# Substitutions in an antibody Fv against a sulfur transfer protein

The target is a sulfur transfer protein from the Terrabacteria group.

Target sequence: MNLIINGEQKIINANSQVANLAIVIKELGFNPKLIVVEFNGLILSPQVWETQEVRDGDILEIVTIVGGGC

Starting Fv, numbered sequentially along each of its heavy (HC) and light (LC) chains: VH: EVQLVESGGALVQPGRSLRLSCAASGFIFIIFAMHWVRQAPGKGLEWVSGIKGVGGDTGYADSVKGRFTISRDNAKNSLYLQVNSLRAEDTALYYCVKPHTVVIKNGIRGEEGSYWGQGTLVTVSS VL: DIVMTQFPLSLPVTPGEPASISCRSSQSVLDDEGYILLDWYLQKPGQSPQLLIYLASKRASGVPDRFSGSGSGTDFTLKISRVEAEDVGVYYCMQELGKVTFGQGTRLEIK

Backbone model:
Amino acid sequence: MNLIINGEQKIINANSQVANLAIVIKELGFNPKLIVVEFNGLILSPQVWETQEVRDGDILEIVTIVGGGC
Amino acid sequence: EVQLVESGGALVQPGRSLRLSCAASGFIFIIFAMHWVRQAPGKGLEWVSGIKGVGGDTGYADSVKGRFTISRDNAKNSLYLQVNSLRAEDTALYYCVKPHTVVIKNGIRGEEGSYWGQGTLVTVSS
Amino acid sequence: DIVMTQFPLSLPVTPGEPASISCRSSQSVLDDEGYILLDWYLQKPGQSPQLLIYLASKRASGVPDRFSGSGSGTDFTLKISRVEAEDVGVYYCMQELGKVTFGQGTRLEIK
Repeated sequence: MNLIINGEQKIINANSQVANLAIVIKELGFNPKLIVVEFNGLILSPQVWETQEVRDGDILEIVTIVGGGC
Repeated sequence: EVQLVESGGALVQPGRSLRLSCAASGFIFIIFAMHWVRQAPGKGLEWVSGIKGVGGDTGYADSVKGRFTISRDNAKNSLYLQVNSLRAEDTALYYCVKPHTVVIKNGIRGEEGSYWGQGTLVTVSS
Repeated sequence: DIVMTQFPLSLPVTPGEPASISCRSSQSVLDDEGYILLDWYLQKPGQSPQLLIYLASKRASGVPDRFSGSGSGTDFTLKISRVEAEDVGVYYCMQELGKVTFGQGTRLEIK
């Protein structure tokens, strides 16, 4: 499928006919503990990534956060 | 320009409760973890609690666990600390803190600065 | 919890002389990506704390280059090459790997 990731087109090869956001994040190589993900304009918490379906043409903005504790 | 403004501190008797608030502006609030740090008169800094921006994971110092509850309202850009069963040792100036954070996007490193409010004073006295 | 231990706790200095403050952590403050999550703060009299150094050695914006941080593992140092009168206050090291913890503070005074 073709996605727009941080303003660039990327091709993601999913083995399943339906891909969720958690799978896409893993295929992109991000550390899921350290990122914030905006999916089509909406910042989604990690708890919903496994249930959020991803389709061709979806737009992701992904940043890595270092520091800040908790 | 980043601003953090705390409120809700008061003089109260032991065993009472307060709700501390922090109004945040000048940054994208939901992205960042936020913290409460306190300082007893003449003493050092003590971390009280923290909350992640997305997902809402929380942490507490052992001295307040079970009595204090941190929360945030991302729509109102507000951070809260519910402080219950107050004790004399909870007397302190309570700071709202945005921590220093390095943000990385496409390998490009940016910085988001550390900011502290002026503090709100909680005094617990018989 | 990671215990942060500072020394000295009191540091009288003549203006123009160097100063050095040490901080030891009870365990490593290195994250999984290799960042050293160790910061230094200055609290001037009557003010909120302000960040001096982050990631053990990086100066925060607006901090003069007479301030420097170093260290790795569990031993960290803040140095001031030439102390000025405006440097008076309490210096804290802080780790942010997990639950945030502060050192006890080092009070820098002009003697």

All structures here are computed models, and the binding outcomes drawn from them are predictions rather than measurements.

## Candidate 1: HC Thr101Ala

Problem: HC Thr101, in CDR-H3, rests against target Ile65. What does shortening it to alanine do to the predicted affinity?

Solution: Nothing meaningful, so the starting design remains the baseline. Alanine only grazes target Ile65 and Val66, while HC Ile31 gains contact with target Val36. Threonine's hydroxyl and methyl groups appear dispensable.

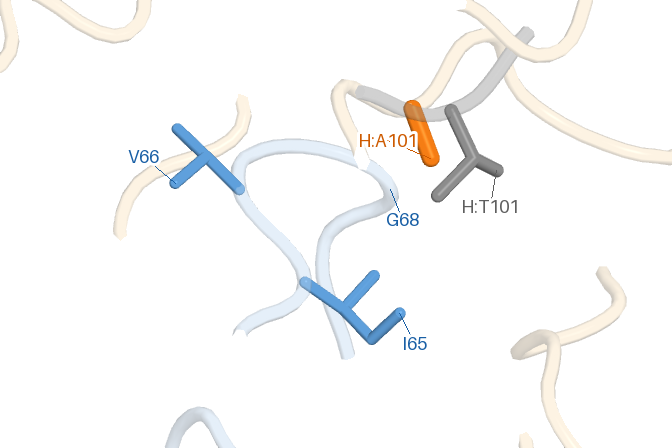
HC Thr101Ala, with the old side chain in gray, the new one in orange, and target Ile65, Val66 and Gly68 in blue. Here and below, any dashes link polar atoms that lie close in one sampled model; the discussion ignores those that don't recur across predictions.

## Candidate 2: HC Thr101Tyr

Problem: Suppose the same threonine, beside target Ile65, becomes tyrosine. Is that likely to strengthen binding?

Solution: No, it is predicted to weaken binding greatly. The candidate has no reliable bound arrangement from which to read contacts. A site that accepts alanine and threonine may lack room for an aromatic ring.

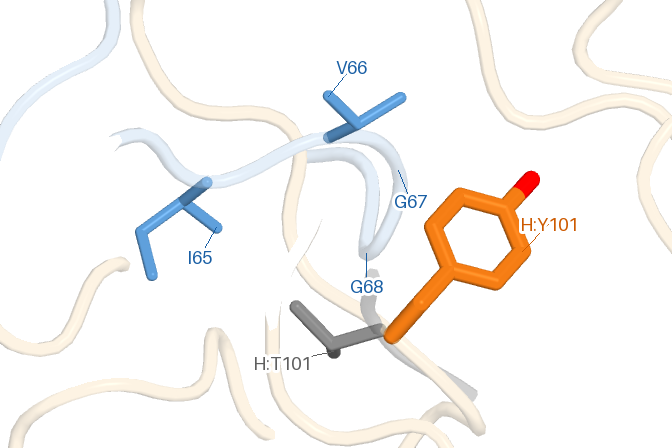
HC Thr101Tyr laid onto the baseline's pose, beside target Ile65 through Gly68.

## Candidate 3: HC Thr101Tyr and HC Ile104Trp

Problem: Tyrosine again replaces the threonine on target Ile65, and tryptophan replaces HC Ile104, whose backbone hydrogen-bonds to that of target Thr64. Is predicted binding increased, decreased or unchanged?

Solution: Decreased sharply, and the Fv cannot be placed with confidence. Tyrosine alone does the same, so we learn little about tryptophan.

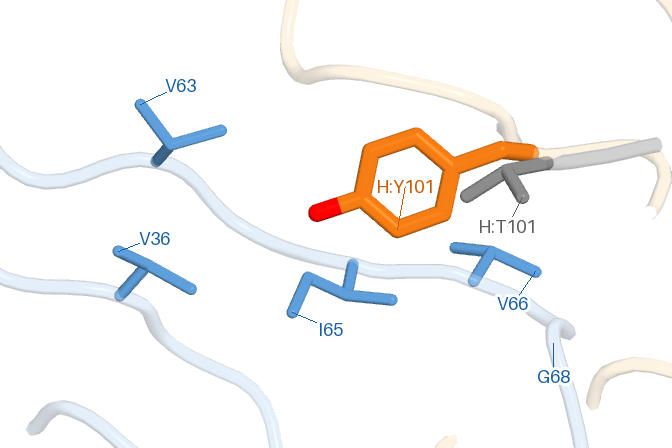
HC Thr101Tyr with target Val36, Val63, Ile65, Val66 and Gly68.

## Candidate 4: HC Val103Ala

Problem: HC Val103 in CDR-H3 lies against Val63 and Ile65 on a target strand. Is the alanine variant expected to be a weaker or stronger partner?

Solution: Weaker, it appears. Alanine scarcely reaches target Val63, Thr64 and Ile65. HC Ile104 gains contact with target Val66, but LC Glu33 comes away from target Leu34. A lone methyl group probably covers too little of the strand's hydrophobic face, and we keep valine.

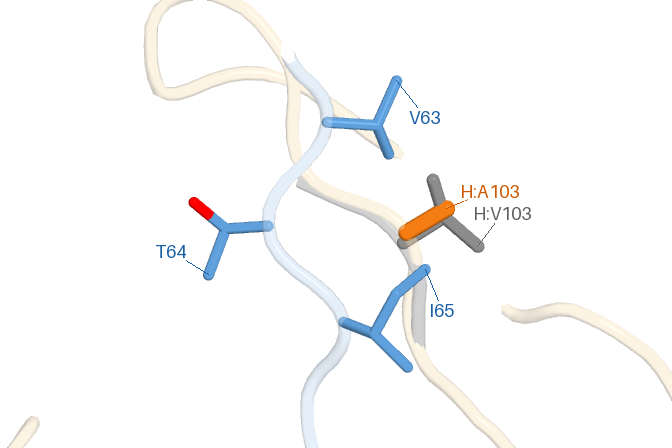
HC Val103Ala with target Val63, Thr64 and Ile65.

## Candidate 5: HC Ile51Gly

Problem: HC Ile51 in CDR-H2 just brushes target Cys70. Is a glycine here an improvement over the baseline?

Solution: No, predicted binding is on par, and isoleucine stays. The faint contact survives removal of the side chain, which suggests that this side chain contributes little to the interface.

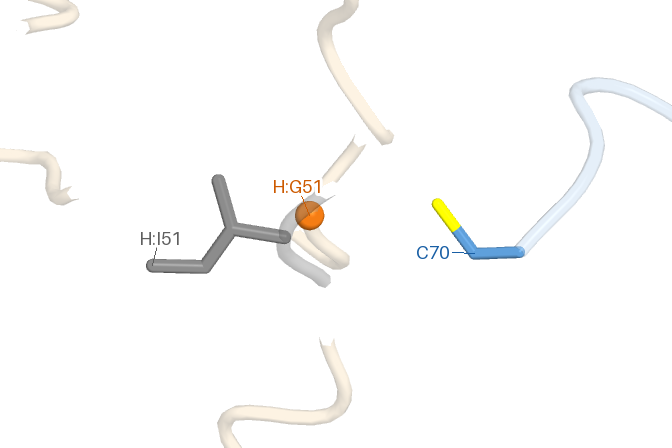
HC Ile51Gly near target Cys70.

## Candidate 6: HC Val102Trp and HC Asn106His

Problem: In CDR-H3, HC Val102 shares a backbone hydrogen bond with target Val66, while HC Asn106 touches and hydrogen-bonds to target Asn6. What do tryptophan and histidine, respectively, do to the modelled affinity?

Solution: They lower it greatly, leaving no trustworthy picture of the complex. Tryptophan's bulk might disrupt the backbone pairing, but we cannot separate its effect from that of histidine.

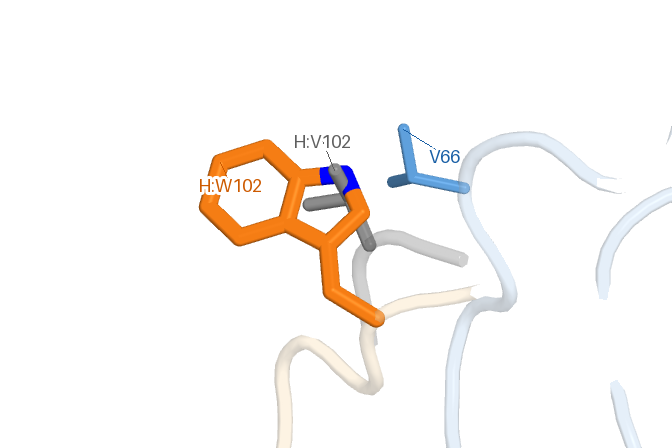
HC Val102Trp beside target Val66.

## Candidate 7: LC Glu96Asp

Problem: LC Glu96 in CDR-L3 touches target Gly67 and hydrogen-bonds to the backbone of target Gly68. Is aspartate, one methylene shorter, likely to strengthen binding?

Solution: Yes, stronger binding is predicted, and this becomes the baseline. Aspartate keeps the hydrogen bond, now sits against target Gly68, and adds a backbone-to-backbone bond with target Gly69. Glycines offer only main chain to grip, and the shorter acid plausibly lets the target's tail approach closely enough for that extra bond.

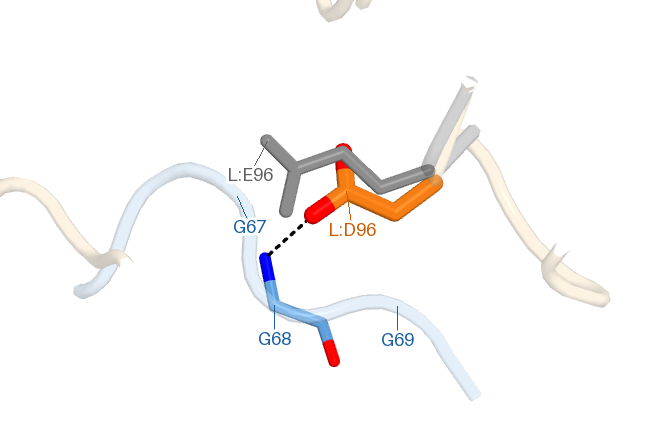
LC Glu96Asp with target Gly67, Gly68 and Gly69.

## Candidate 8: HC Thr101Leu and LC Glu33Ser

Problem: Leucine replaces HC Thr101 on target Ile65, and serine replaces LC Glu33, a CDR-L1 residue leaning on target Leu34. Is this variant a weaker or stronger partner in the model?

Solution: Much weaker, it appears. Leucine still meets target Ile65, but serine makes no lasting contact, and HC His35 loses its packing against target Gly69. Crowding by leucine, the loss of glutamate's reach, or both could be responsible.

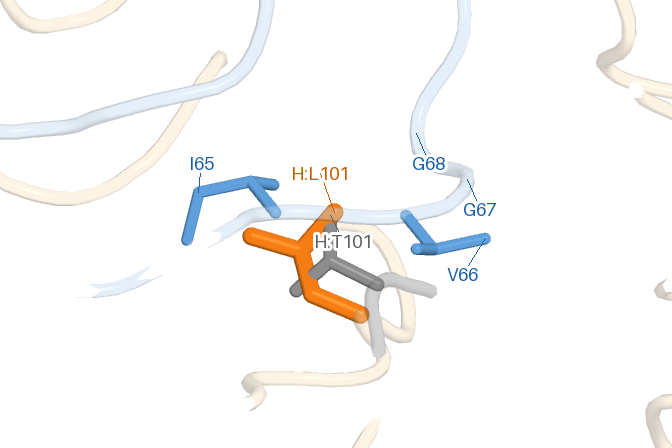
HC Thr101Leu beside target Ile65 through Gly68.

## Candidate 9: HC Gly50Asp and HC Asp57Lys

Problem: HC Gly50 and HC Asp57 in CDR-H2 each make glancing contact with target Cys70. Is changing them to aspartate and lysine an improvement over the baseline?

Solution: No, predicted binding takes a large step backward. Neither new residue holds a target contact, and packing is lost between HC His35 and target Gly69, LC Leu37 and target Gly67, and LC Asp96 and target Gly68. Added bulk or altered charge may unseat the tail, though neither substitution is tested alone.

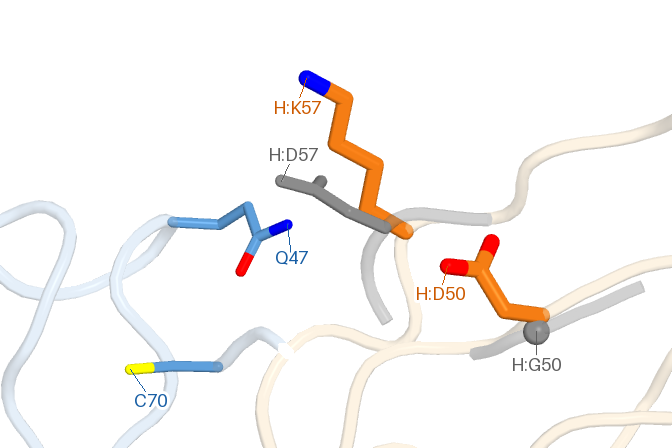
HC Gly50Asp and HC Asp57Lys with target Gln47 and Cys70.

## Candidate 10: HC Ile104Tyr

Problem: HC Ile104 pairs its backbone with that of target Thr64. With tyrosine here, would you class predicted binding as increased, decreased or unchanged?

Solution: Decreased. The backbone bond persists and tyrosine adds contact with target Val66, so the contacts do not explain the loss. One possibility is that isoleucine, branched at its beta carbon, better supports the extended shape needed to pair with a strand.

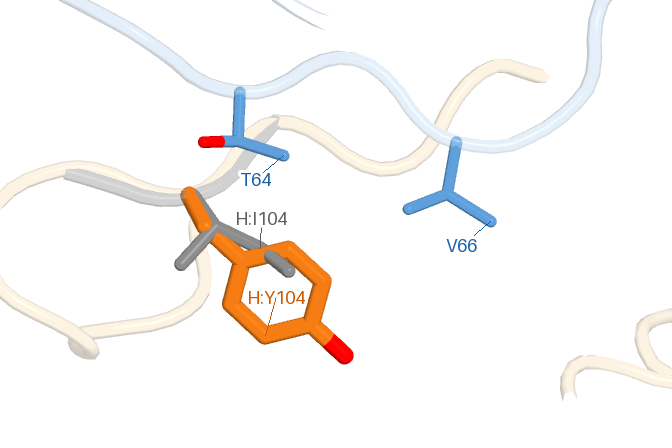
HC Ile104Tyr with target Thr64 and Val66.

## Candidate 11: HC Thr101Tyr with LC Asp96 present

Problem: HC Thr101 still rests on target Ile65, but the baseline now carries LC Asp96. What does tyrosine do to the predicted affinity in this setting?

Solution: It lowers it steeply, again without a dependable bound pose. The light-chain substitution apparently does nothing to relieve the suspected crowding.

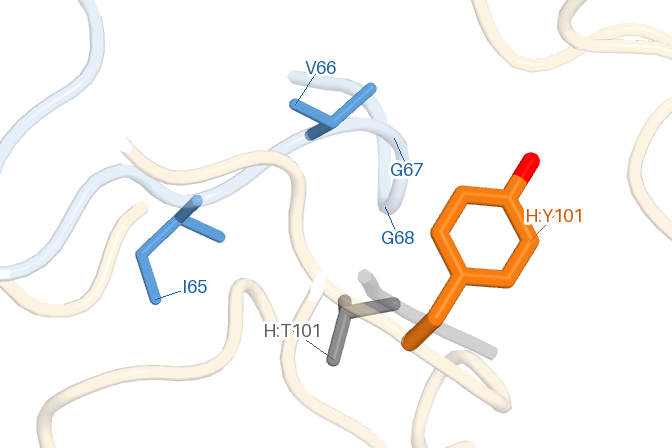
HC Thr101Tyr superimposed on the baseline's pose, with target Ile65 through Gly68.

## Candidate 12: HC Gly113Pro

Problem: HC Gly113, toward the end of CDR-H3, has no persistent contact with the target. Is proline here likely to strengthen binding?

Solution: Yes, predicted binding improves, and proline joins the baseline. It makes no persistent contact either, so any explanation is indirect. Glycine is very flexible, whereas proline's ring restricts the backbone, which may help hold the loop in its binding shape.

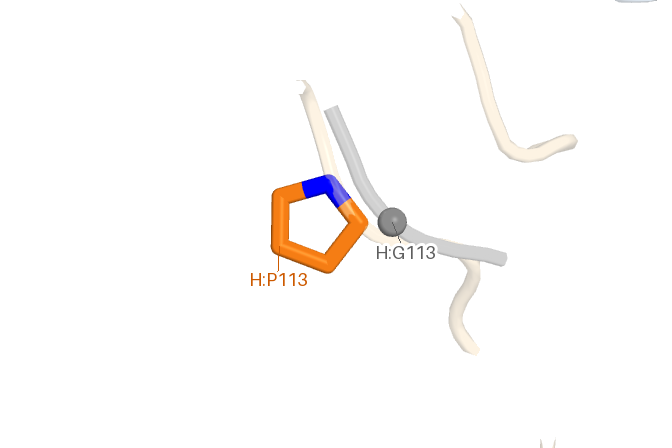
HC Gly113Pro, with no target residue close enough to be drawn.

## Candidate 13: HC Ile31Arg and HC Ile104Asp

Problem: Arginine replaces HC Ile31 in CDR-H1, which skims target Val36, Ile43 and Ile65. Aspartate replaces HC Ile104, the backbone partner of target Thr64. Is modelled binding increased, decreased or unchanged?

Solution: Decreased. Arginine lightly touches target Val36, Val63 and Ile65, and aspartate retains the backbone bond. HC His35 gains contact with target Cys70, while HC Asn106 loses its bond to the backbone of target Asn6. A charge beside hydrophobic residues could be costly, as could aspartate's poor fit to strand geometry, but the pair leaves the cause open.

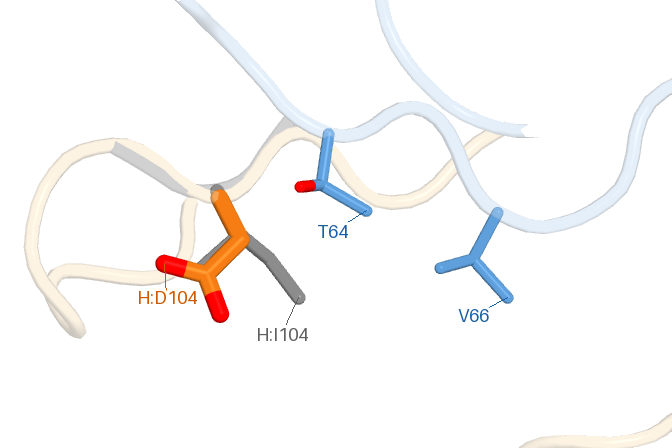
HC Ile104Asp with target Thr64 and Val66.

## Candidate 14: HC Ile104Leu

Problem: Now HC Ile104, opposite target Thr64, becomes its isomer leucine. Should we expect a weaker or stronger partner?

Solution: Weaker, the prediction says. Leucine keeps the backbone bond and presses against target Thr64, and HC His35 gains contact with target Cys70, so lost contacts are not the explanation. Like tyrosine and aspartate, leucine lacks a beta branch, which supports the idea that shape matters here beyond hydrophobicity.

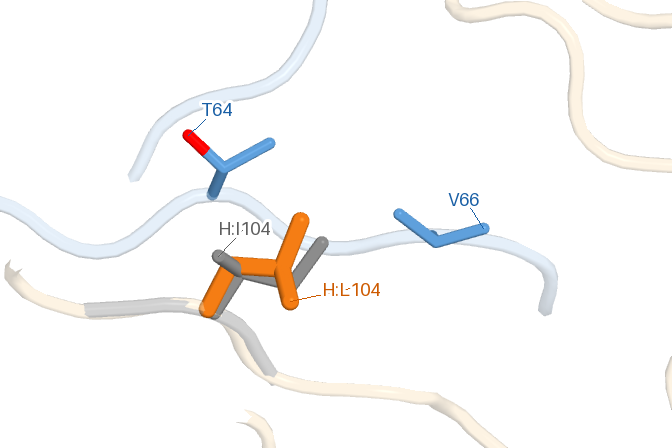
HC Ile104Leu with target Thr64 and Val66.

## Candidate 15: HC Val102Ile

Problem: HC Val102 bonds backbone to backbone with target Val66. Is the slightly larger isoleucine an improvement over the baseline?

Solution: No, computed binding is on par, so valine stays. The backbone bond holds, HC His35 gains contact with target Cys70, and HC Thr101 loses its packing against target Ile65. Either beta-branched residue seems able to support the pairing.

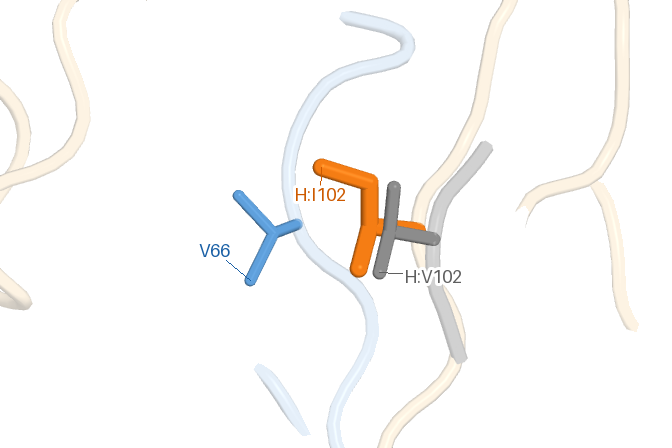
HC Val102Ile beside target Val66.

## Candidate 16: HC Pro99Leu and HC Asn106Gly

Problem: In CDR-H3, HC Pro99 lies against target Gly68, while HC Asn106 touches target Asn6 and hydrogen-bonds to its side chain and backbone. What do leucine and glycine, respectively, do to the predicted affinity?

Solution: They raise it, and both enter the baseline. Leucine maintains contact with target Gly68, while glycine gives up the hydrogen bonds and hardly meets target Asn6. HC Ile31 and HC Phe32 settle onto target Val36 and Ile65, although HC Val103 loses its packing on target Val63. The loops may be reseating on the hydrophobic surface, but neither substitution can take the credit alone.

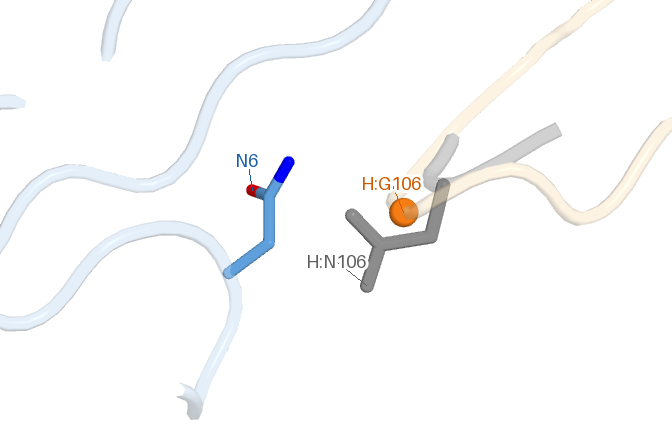
HC Asn106Gly near target Asn6.

## Candidate 17: HC Val103Ile

Problem: HC Val103 now rests on target Ile65. Is extending it to isoleucine likely to strengthen binding?

Solution: No, the predicted effect is neutral, and the baseline stands. Isoleucine reaches both target Val63 and Ile65, and LC Asp96 gains contact with target Gly67, but HC Phe32 comes away from target Ile65. These gains and losses may cancel.

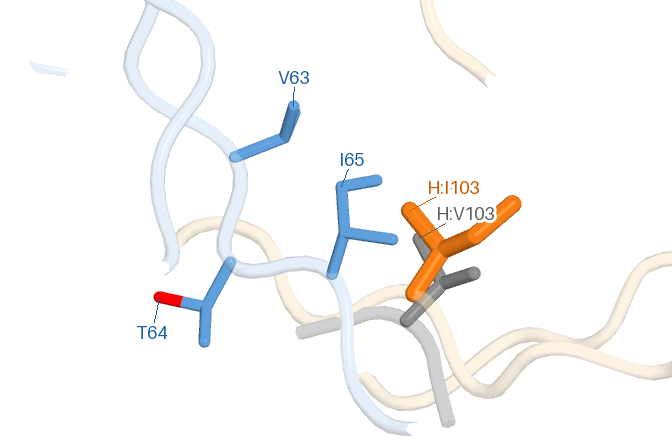
HC Val103Ile with target Val63, Thr64 and Ile65.

## The final design

The best design overall is candidate 16, which carries LC Glu96Asp, HC Gly113Pro, HC Pro99Leu and HC Asn106Gly. It is predicted to bind far better than the starting Fv, and its interface is modelled with confidence.

Final sequences: VH: EVQLVESGGALVQPGRSLRLSCAASGFIFIIFAMHWVRQAPGKGLEWVSGIKGVGGDTGYADSVKGRFTISRDNAKNSLYLQVNSLRAEDTALYYCVKLHTVVIKGGIRGEEPSYWGQGTLVTVSS VL: DIVMTQFPLSLPVTPGEPASISCRSSQSVLDDEGYILLDWYLQKPGQSPQLLIYLASKRASGVPDRFSGSGSGTDFTLKISRVEAEDVGVYYCMQDLGKVTFGQGTRLEIK

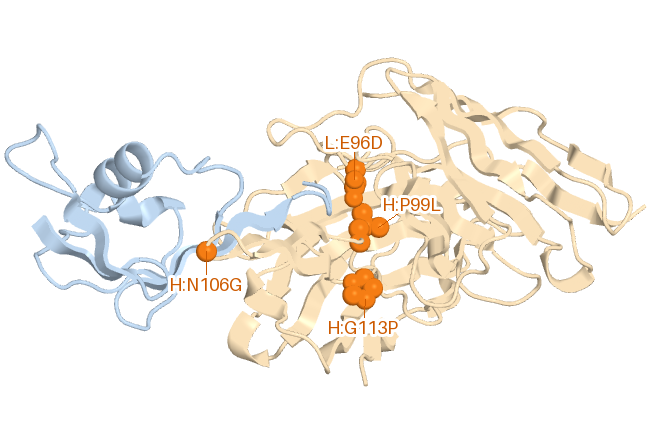
The whole final complex, with the target in pale blue, the binder in pale orange, and side chains that differ from the start as orange spheres.

## What this target wants from a binder

The predictions favor a CDR-H3 that runs alongside the target's strand, with HC Val102 and HC Ile104 bonding to the backbones of target Val66 and Thr64. Beta-branched hydrophobic side chains suit this stretch: valine or isoleucine at HC 102 and 103, and isoleucine at HC 104. A small residue, threonine or alanine, suits HC 101. Around them, HC Ile30, Ile31 and Phe32 cover target Ile43, Val36 and Ile65, and HC Lys105 forms a salt bridge with target Glu61.

The models also favor a close hold on the target's glycine-rich tail. HC His35, HC His100, LC Asp96 and LC Gly98 hydrogen-bond to its backbone, with the shorter acid preferred at LC 96. Proline is favored at HC 113, as is leucine at HC 99 together with glycine at HC 106.

The predictions argue against tyrosine at HC 101, alanine at HC 103, and leucine or tyrosine at HC 104. With less certainty, because the substitutions come in pairs, they discourage a large aromatic at HC 102, serine at LC 33, and new charges near the tail or the hydrophobic surface. Added contacts alone do not ensure better predicted binding, and the shape a side chain gives its loop seems to matter as well.